Substitutions in an antibody Fv against ribosomal protein eL30

The surface that this antibody Fv covered on its target, the large ribosomal subunit protein eL30 from Euryarchaeota, had two kinds of chemistry. A loop and its neighbouring helix formed a largely nonpolar patch. Beside it, a short strand and the flanking helix ends offered lysines and exposed backbone groups. All structures and binding effects described here were computed, and none was measured.

Target sequence: MDVNREIKRTVDTGKVILGTNKSINSLKTGNAKMIIYTQNCPKSIKEDILYYSKISSIPILEFGGTSLELGTVCGKPFLVSVMAVMSPGESNILSGGKVYGN

Starting Fv: VH: QVQLVQSGAEVKKPGASVKVSCKASGYNIRDDTTNWVRQATGQGLEWMGGMYALYGLTGYAQKFQGRVTMTTNTAISTAYMELSSLRSEDTAVYYCVRGIYRDTFEEDLFYLDPWGQGTLVTVSS VL: QSVLTQPPSASGTPGQRVTISCSGSSSNIGINDVSWYQQLPGTAPKLLIYSNNKRPSGVPDRFSGSKSGTSASLAIGGLQSEDEADYYCAAEESSGSTVAVFGGGTRLTVL

Predicted complex (target, then binder):
Amino acid sequence: MDVNREIKRTVDTGKVILGTNKSINSLKTGNAKMIIYTQNCPKSIKEDILYYSKISSIPILEFGGTSLELGTVCGKPFLVSVMAVMSPGESNILSGGKVYGN
Amino acid sequence: QVQLVQSGAEVKKPGASVKVSCKASGYNIRDDTTNWVRQATGQGLEWMGGMYALYGLTGYAQKFQGRVTMTTNTAISTAYMELSSLRSEDTAVYYCVRGIYRDTFEEDLFYLDPWGQGTLVTVSS
Amino acid sequence: QSVLTQPPSASGTPGQRVTISCSGSSSNIGINDVSWYQQLPGTAPKLLIYSNNKRPSGVPDRFSGSKSGTSASLAIGGLQSEDEADYYCAAEESSGSTVAVFGGGTRLTVL
């Protein structure tokens, strides 16, 4: 899977939330299909994502780059540290996620 | 005080390009996004794209992909929007506007302030 | 066609309270904050409300905003003749390539 291409396809053809606070809220409410977060995401944020992912059984994917790189992949004029996939659209992004701590 | 001042009105023929400038004062143009919004006569507002000069990030609305280029010369605090392959339906007032975008754990902000005065671009055959 | 739906016009007499609605979707207003812009005749838009209900400095408290679900509302109390303008709602759009989406605008007439 080309993760960058599938993320872009998700943004273009699916439904996403971009932003740390909004994405974590969608995870807490169980509405997200997946959470994607960056390598440079703060440790406390990663811990929250991991915790709520376990509780909600919502898969997560660590993006292999920085928030600058994720913003670029999304085609947005701003940094993206955390995003939620609400619908994958035409992408295969959901096959790249994992629920940790089973 | 924060302000954006745009270049003057332009008249173009179909197929030409236009480049509108937008000079910022009262803030560092690198630190916030600069967005371009257009308004056809008697019509609503349409976001075209934006640029975050500090990081070199751009985002363009799908409708303008391949026709629009947004750049910033930070040394002279000036943003530019170039629109190519002009058509009569591109006749509009083009605004530059500072976008406040904050995506932190403590706050999510997104709004557009201030706006430039607008640049009328007329495309006629 | 605008992405957000506003009534094309509204009217009131001085002193009245007028509301302007803005309807969106789950990918914009449903998950993101709303801002409102006032455009006086012949001028650029000006920020009126941000973060659903906050006023920047210099905007009178008779202007207020609210959001519920996928809809937002601008209320103007104590209507004055200088409030005659076009009003636009806007929201961040996280889906697709467009970042900001606008309503079609509401022309407010003060009778």

Numbering is sequential along each chain and follows no antibody scheme. Binder residues are labelled VH or VL, and unlabelled residues belong to the target.

At the start, VH Tyr52, VH Tyr55 and VH Leu57 of CDR-H2 covered the patch around Leu68, Pro77, Phe78 and Leu79. CDR-H3 lay along Gly19 to Lys22 and reached Ile45, while the VL loops met the strand from Lys15 to Ile17, along with Lys22 and Lys76. Each design was made from the current lead, initially this starting Fv.

1. VH Y55L + VH T58V + VL G96F scored below the starting Fv. VH Leu55 still met Leu68 and Leu79, and VH Val58 remained peripheral. VL Phe96 kept the glycine's backbone hydrogen bonds to Val11 and Lys76 and added contact with Asp12. Other CDR-L3 bonds to Lys76 appeared, but VH Tyr52 lost Pro77. The decline could not be assigned to any one substitution.

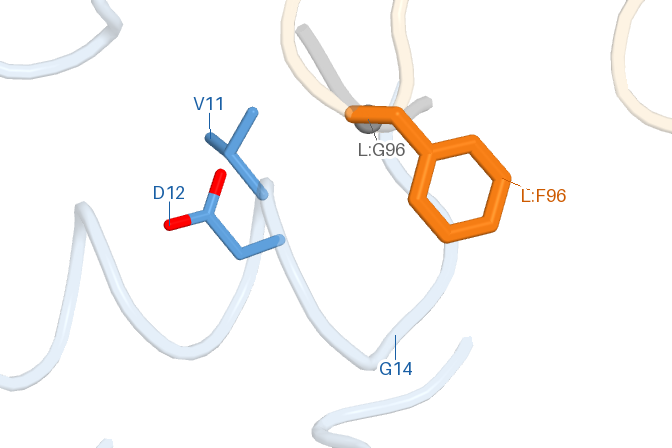
VL G96F is shown near Val11, Asp12 and Gly14, with the old side chain in gray, the new one in orange and target residues in blue. These views use one predicted model apiece and draw its polar contacts as dashes; only those that persist from model to model count as bonds in the text.

2. With VH G50V + VL T98D, predicted affinity was lower than that of the starting Fv. VH Val50 rested against Pro77, which the glycine had only grazed, and the backbone of VL Asp98 bonded to Lys76. However, VH Tyr52 lost Pro77, and VH Leu57 lost Thr72 and Phe78. The added bulk may have displaced neighbours that were already well seated.

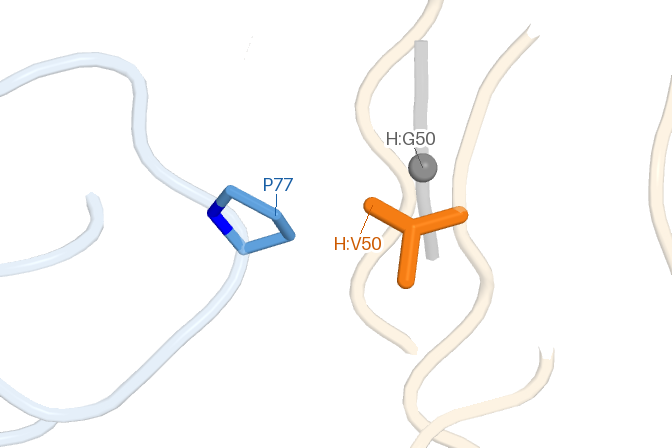
VH G50V is shown beside Pro77.

3. VH L57A + VL S94T underperformed the starting Fv in silico. VH Leu57 had spanned Leu68, Thr72, Pro77 and Phe78, whereas alanine scarcely reached the target. VL Thr94 exchanged packing against Val16 for a hydrogen bond to its backbone and contact with Leu18. The loss of nonpolar coverage probably outweighed the gains, although the substitutions were not separated.

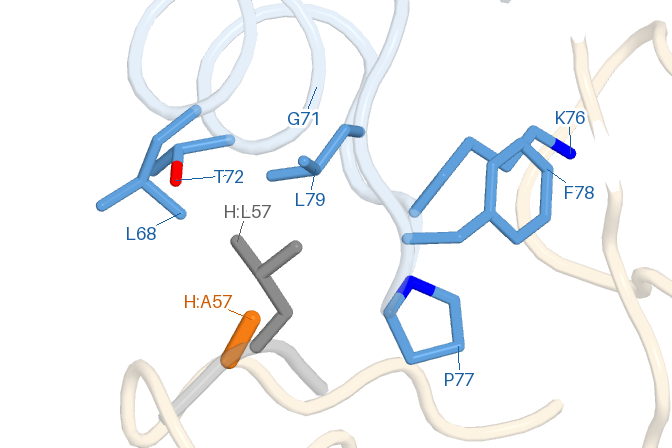
VH L57A is shown with Leu68, Thr72, Pro77, Phe78 and nearby target residues.

4. VL S95T scored about level with the starting Fv and was not kept. The serine had sat loosely near Val11 and Gly14 to Val16, and threonine, with its extra methyl group, leaned against Lys15. This added contact brought no evident benefit.

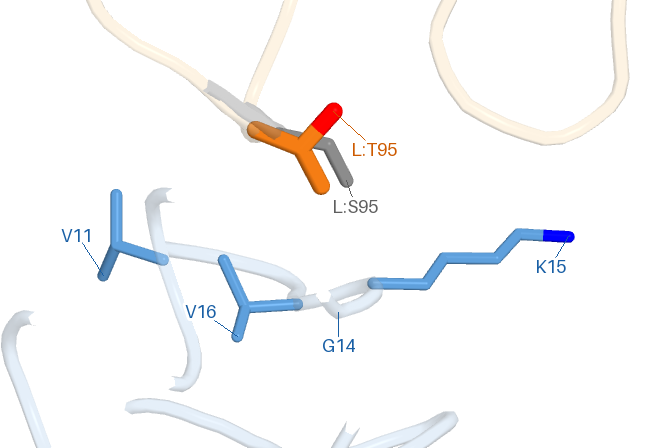
VL S95T is shown near Val11, Gly14, Lys15 and Val16.

5. VH Y55L + VH F105M + VL S95R left predicted affinity essentially unchanged, so the starting Fv remained the current lead. VH Leu55 retained Leu68 and Leu79. The flexible VH Met105 reached Thr20 and Ile24 as well as the phenylalanine's partner, Ile45, and VL Arg95 gained a hydrogen bond to the Asp12 backbone. VH Tyr52 again lost Pro77, so gains and losses may have cancelled.

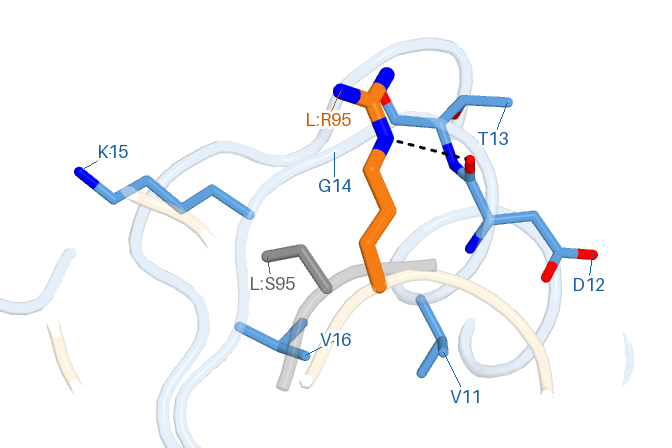
VL S95R is shown along the target segment from Val11 to Val16.

6. VH T33S + VL N32L + VL S95T outperformed the starting Fv in silico and became the current lead. VL Leu32 gave up the asparagine's hydrogen bond to Lys22 and settled against Ile17, a natural nonpolar partner. VL Thr95 now bonded to the Gly14 backbone, while VH Ser33 stayed at the margin near Pro77. Elsewhere, VH Phe105 and VH Asp108 gained contacts with Thr20, and VL Asp33 met Lys22. Because VL S95T alone had been neutral, the improvement probably required at least one of its companions.

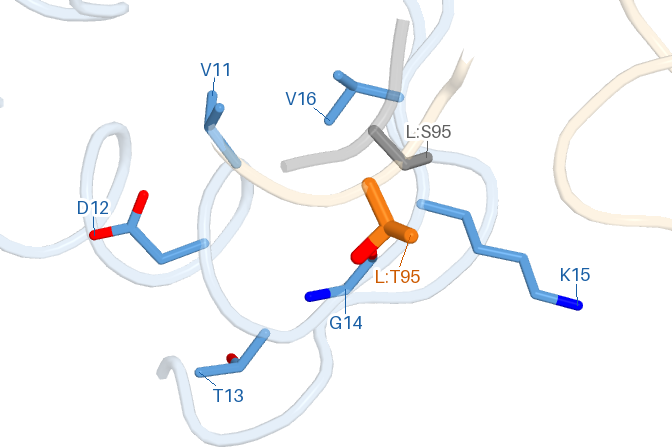
VL S95T is shown with Gly14 and its neighbours from Val11 to Val16.

7. VH D108L was expected to reduce affinity relative to the current lead. The aspartate had hydrogen-bonded to the backbone of Thr20, Asn21 and Lys22. These residues begin a helix, where free backbone NH groups typically welcome a carboxylate. Leucine cannot accept such bonds and lay against Leu18, Gly19 and Phe78 instead, while VL Ile31 lost Ile17. This single substitution suggested that the site preferred a polar partner.

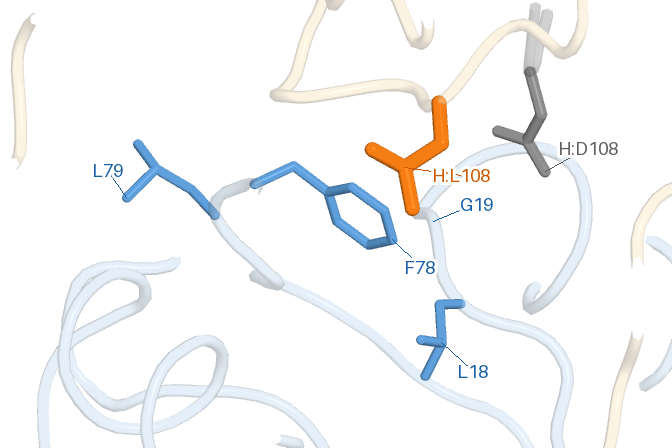
VH D108L is shown near Leu18, Gly19, Phe78 and Leu79, with the old binder laid onto the new pose.

8. VH Y52L + VL S26K scored below the current lead. VH Leu52 largely withdrew from Pro77 and Phe78, which the tyrosine had contacted, and VH Leu57 lost Leu79. VL Lys26 gave up the serine's hydrogen bond to Lys15 and put a positive charge near that lysine, which may have been unfavourable. Either substitution could have been responsible.

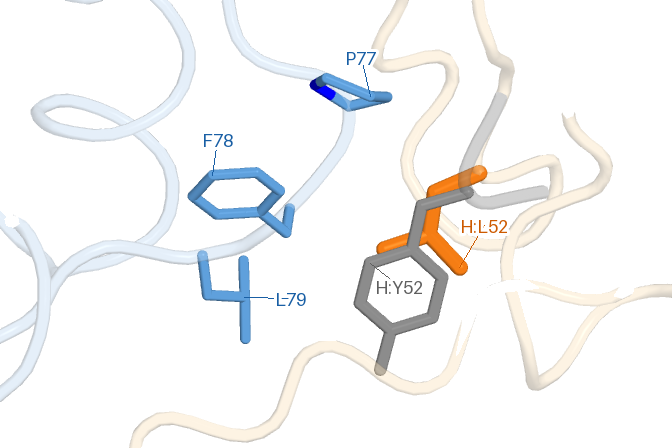
VH Y52L is shown beside Pro77, Phe78 and Leu79.

9. Predicted affinity was also lower for VH M51N + VL S26F. VH Asn51, like the methionine, hardly engaged Pro77. VL Phe26 could not hydrogen-bond to Lys15 and only brushed Met86. As in design 8, VH Tyr101 also lost a bond to the Leu18 backbone. Together these designs suggested a use for the small hydroxyl side chain of VL Ser26, though neither isolated it.

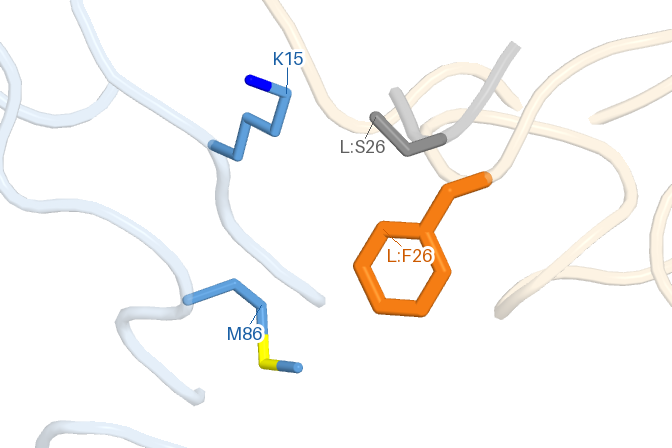
VL S26F is shown with Lys15 and Met86.

10. VH Y52H scored above the current lead and was carried forward. Histidine made only slight contact with Pro77, where tyrosine had lain against both Pro77 and Phe78. VH Phe105 also lost Thr20, and VL Ile31 lost Ile17. The contacts did not explain the gain, but the result indicated that close packing by VH residue 52 was dispensable.

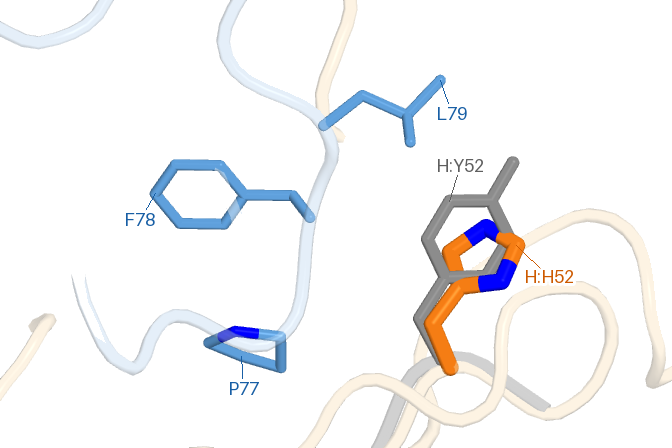
VH Y52H is shown beside Pro77, Phe78 and Leu79.

11. VH F105G + VH D108N performed about as well as the current lead in silico and was not adopted. Glycine surrendered the ring's contacts with Ile24 and Ile45 and a backbone bond to Asn21. VH Asn108 stayed against Gly19 and Lys22 and bonded to the latter through its own backbone, but lacked the aspartate's bonds to the target backbone. The contacts left it unclear why so much could be lost at no apparent cost, a caution against treating those bonds as essential after design 7.

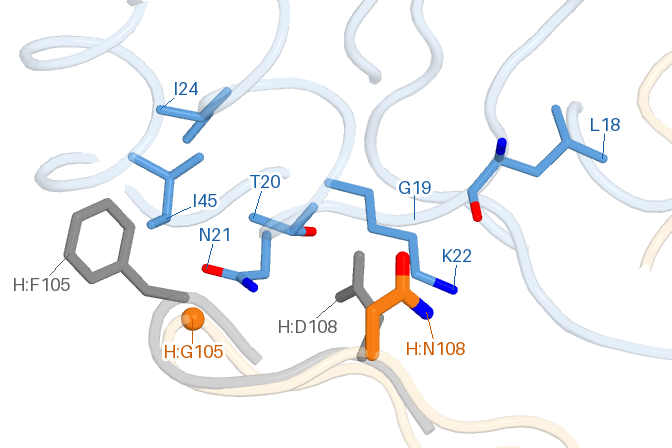
VH F105G + VH D108N is shown with Leu18 to Lys22, Ile24 and Ile45.

12. For VH T58E + VH F105Y, predicted affinity was higher, and this design became the current lead. VH Tyr105 preserved the phenylalanine's contacts with Asn21, Ile24 and Ile45 and added a hydrogen bond to Asp48. A ring tipped with a hydroxyl suits a nonpolar surface bordered by an acid. VH Glu58, like the threonine, only skirted Gly75 to Pro77, although its charge may have complemented Lys76. VH Leu57 also gained Gly71, and VH Asp108 formed a salt bridge with Lys22. The credit belonged to the pair, since neither was tried alone.

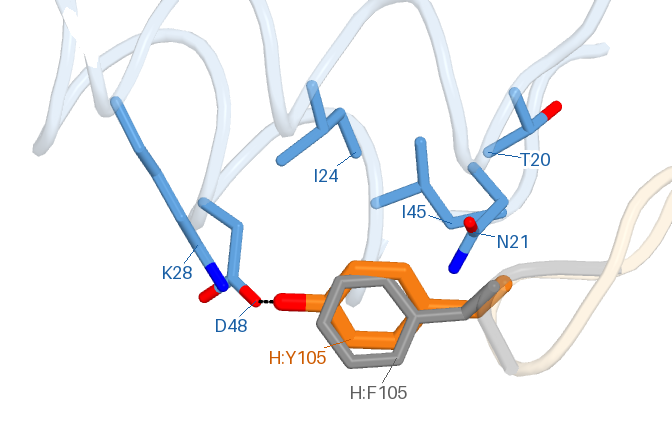
VH F105Y is shown with Asn21, Ile24, Ile45, Asp48 and nearby target residues.

13. VH S33T + VH Y55S + VH G59R scored far below the current lead. VH Ser55 was too short to maintain the tyrosine's packing against Leu68 and Leu79, and VH Leu57 lost Gly71 and Leu79. VH Arg59 gained contact with Pro77 and a bond to the Gly75 backbone, while the restored VH Thr33 stayed marginal. Uncovering the nonpolar patch was a plausible cause, possibly compounded by the arginine's bulk.

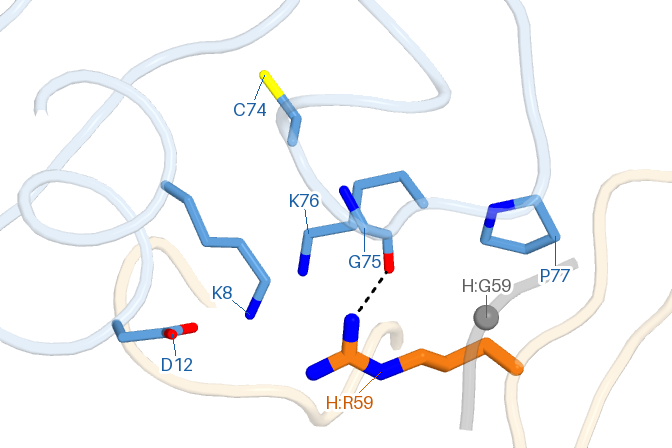
VH G59R is shown near Lys8, Asp12 and Cys74 to Pro77.

14. VH G50I + VH Y55K + VL T98Y was expected to reduce affinity sharply. The complex could not be modelled reliably, so its contacts were unknown. In the current lead, VH Tyr55 covered Leu68 and Leu79, while VH Gly50 and VL Thr98 lay just within reach of Pro77 and Lys76, respectively. A charge facing the leucines, or crowding by the larger residues, offered only tentative explanations.

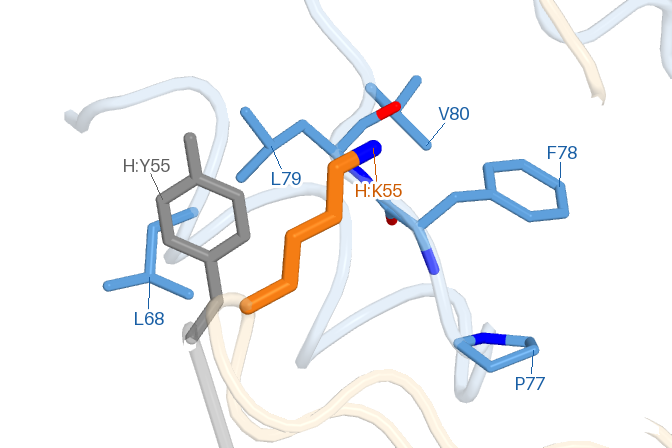
VH Y55K is shown near Leu68 and Pro77 to Val80, with the variant laid onto the earlier design's pose.

15. VH Y55L + VH T104I underperformed the current lead in silico. VH Leu55 held on to Leu79 but lost Leu68. VH Ile104 remained at the fringe near Asn21, much as the threonine had. Reduced coverage of the target leucines may have mattered, but a cost from the isoleucine could not be excluded.

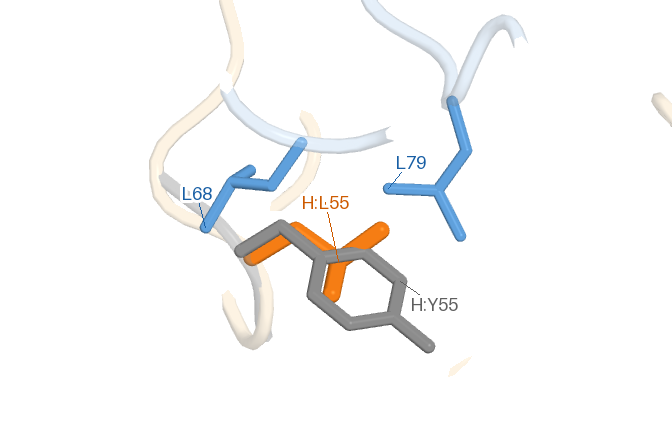
VH Y55L is shown with Leu68 and Leu79.

16. Predicted affinity was far lower with VH L57R + VH E107H + VH D108N. VH Leu57 had reached across Leu68, Gly71, Thr72 and Pro77 to Leu79, whereas arginine engaged only Thr72, through packing and a hydrogen bond. VH Asn108 lost the Lys22 salt bridge and the bonds to the target backbone, VH His107 stayed peripheral, and VH Tyr105 lost Ile45. Since VH D108N had been tolerated in design 11, albeit in another background, the charged arginine at the nonpolar patch was the likeliest cause.

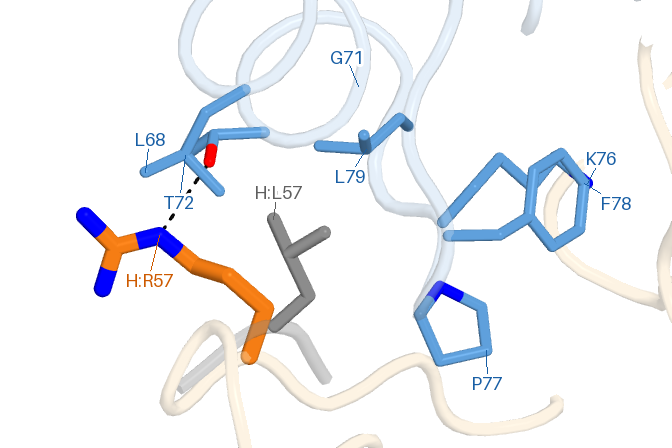
VH L57R is shown with Leu68, Gly71, Thr72 and Lys76 to Leu79.

17. VH T104G + VL S94R scored below the current lead. VH Gly104 gained a backbone hydrogen bond with Asn21. VL Arg94 stretched across Val16, Leu18 and Phe78, and its backbone bonded to Lys76, but the serine's contact with Lys15 and backbone pairing with Val16 disappeared. Losing that pairing, or loosening CDR-H3 with glycine, may have cost more than the new contacts returned.

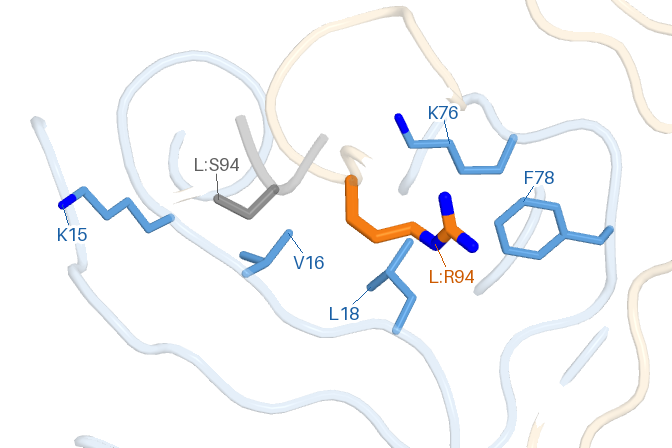
VL S94R is shown with Lys15, Val16, Leu18, Lys76 and Phe78.

18. VH Y55V underperformed the current lead in silico. Valine touched Leu68 and Leu79 just as tyrosine had, so the partners alone did not explain the result. A broad aromatic ring probably covered these leucines more fully than a short, branched side chain could.

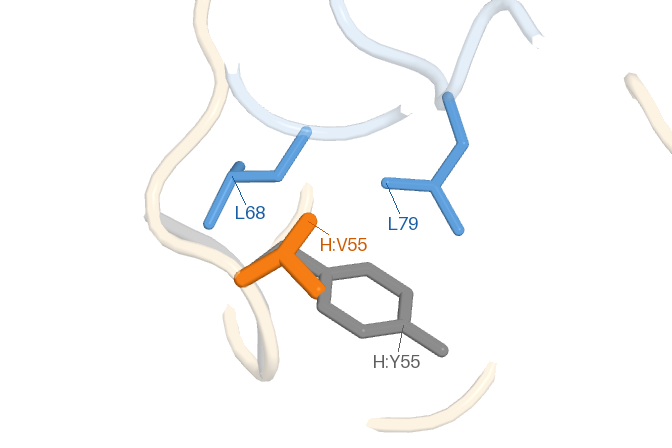
VH Y55V is shown with Leu68 and Leu79.

The best design overall was design 12, which scored far above the starting Fv and had a confidently predicted interface. It carried VH T33S + VH Y52H + VH T58E + VH F105Y + VL N32L + VL S95T.

Final Fv: VH: QVQLVQSGAEVKKPGASVKVSCKASGYNIRDDSTNWVRQATGQGLEWMGGMHALYGLEGYAQKFQGRVTMTTNTAISTAYMELSSLRSEDTAVYYCVRGIYRDTYEEDLFYLDPWGQGTLVTVSS VL: QSVLTQPPSASGTPGQRVTISCSGSSSNIGILDVSWYQQLPGTAPKLLIYSNNKRPSGVPDRFSGSKSGTSASLAIGGLQSEDEADYYCAAEESTGSTVAVFGGGTRLTVL

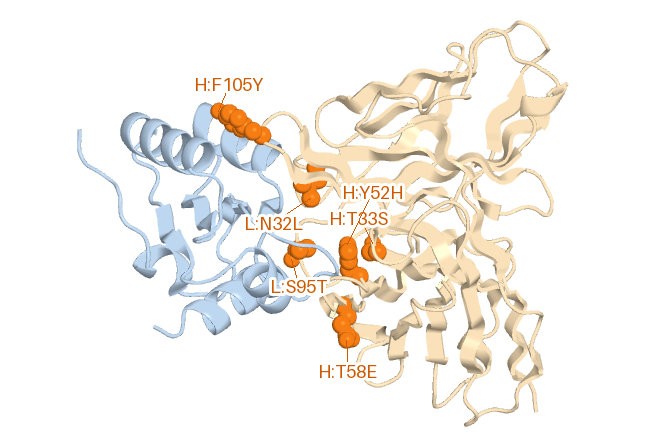
The whole final complex is shown with the target in pale blue, the binder in pale orange and the side chains that differ from the start as orange spheres.

Against this target, the predictions favoured broad nonpolar coverage of Leu68 and Pro77 to Leu79. An aromatic VH Tyr55 and an aliphatic VH Leu57 supplied it, supported by VH Tyr101 and VL Val99. At the edge of this patch, histidine was preferred to tyrosine at VH position 52.

Around Thr20 to Lys22, the favoured design offered hydrogen-bond acceptors and negative charge through VH Asp103, VH Asp108 and VL Asp33. VH Tyr105 linked Ile24 and Ile45 with Asp48, although some designs lacking a ring there held level. Along the target strand, nonpolar VL Leu32 met Ile17, and the small polar VL Ser26, VL Ser94 and VL Thr95 made hydrogen bonds from Gly14 to Val16.

The clearest things to avoid, each isolated by a single substitution, were valine at VH position 55 and leucine at VH position 108. Combined substitutions also argued, less directly, against small or positively charged side chains at VH positions 55 and 57, and against added bulk at VH position 50 or VL positions 26 and 94. Overall, the predictions favoured keeping the nonpolar patch covered and its polar border matched over simply adding contacts.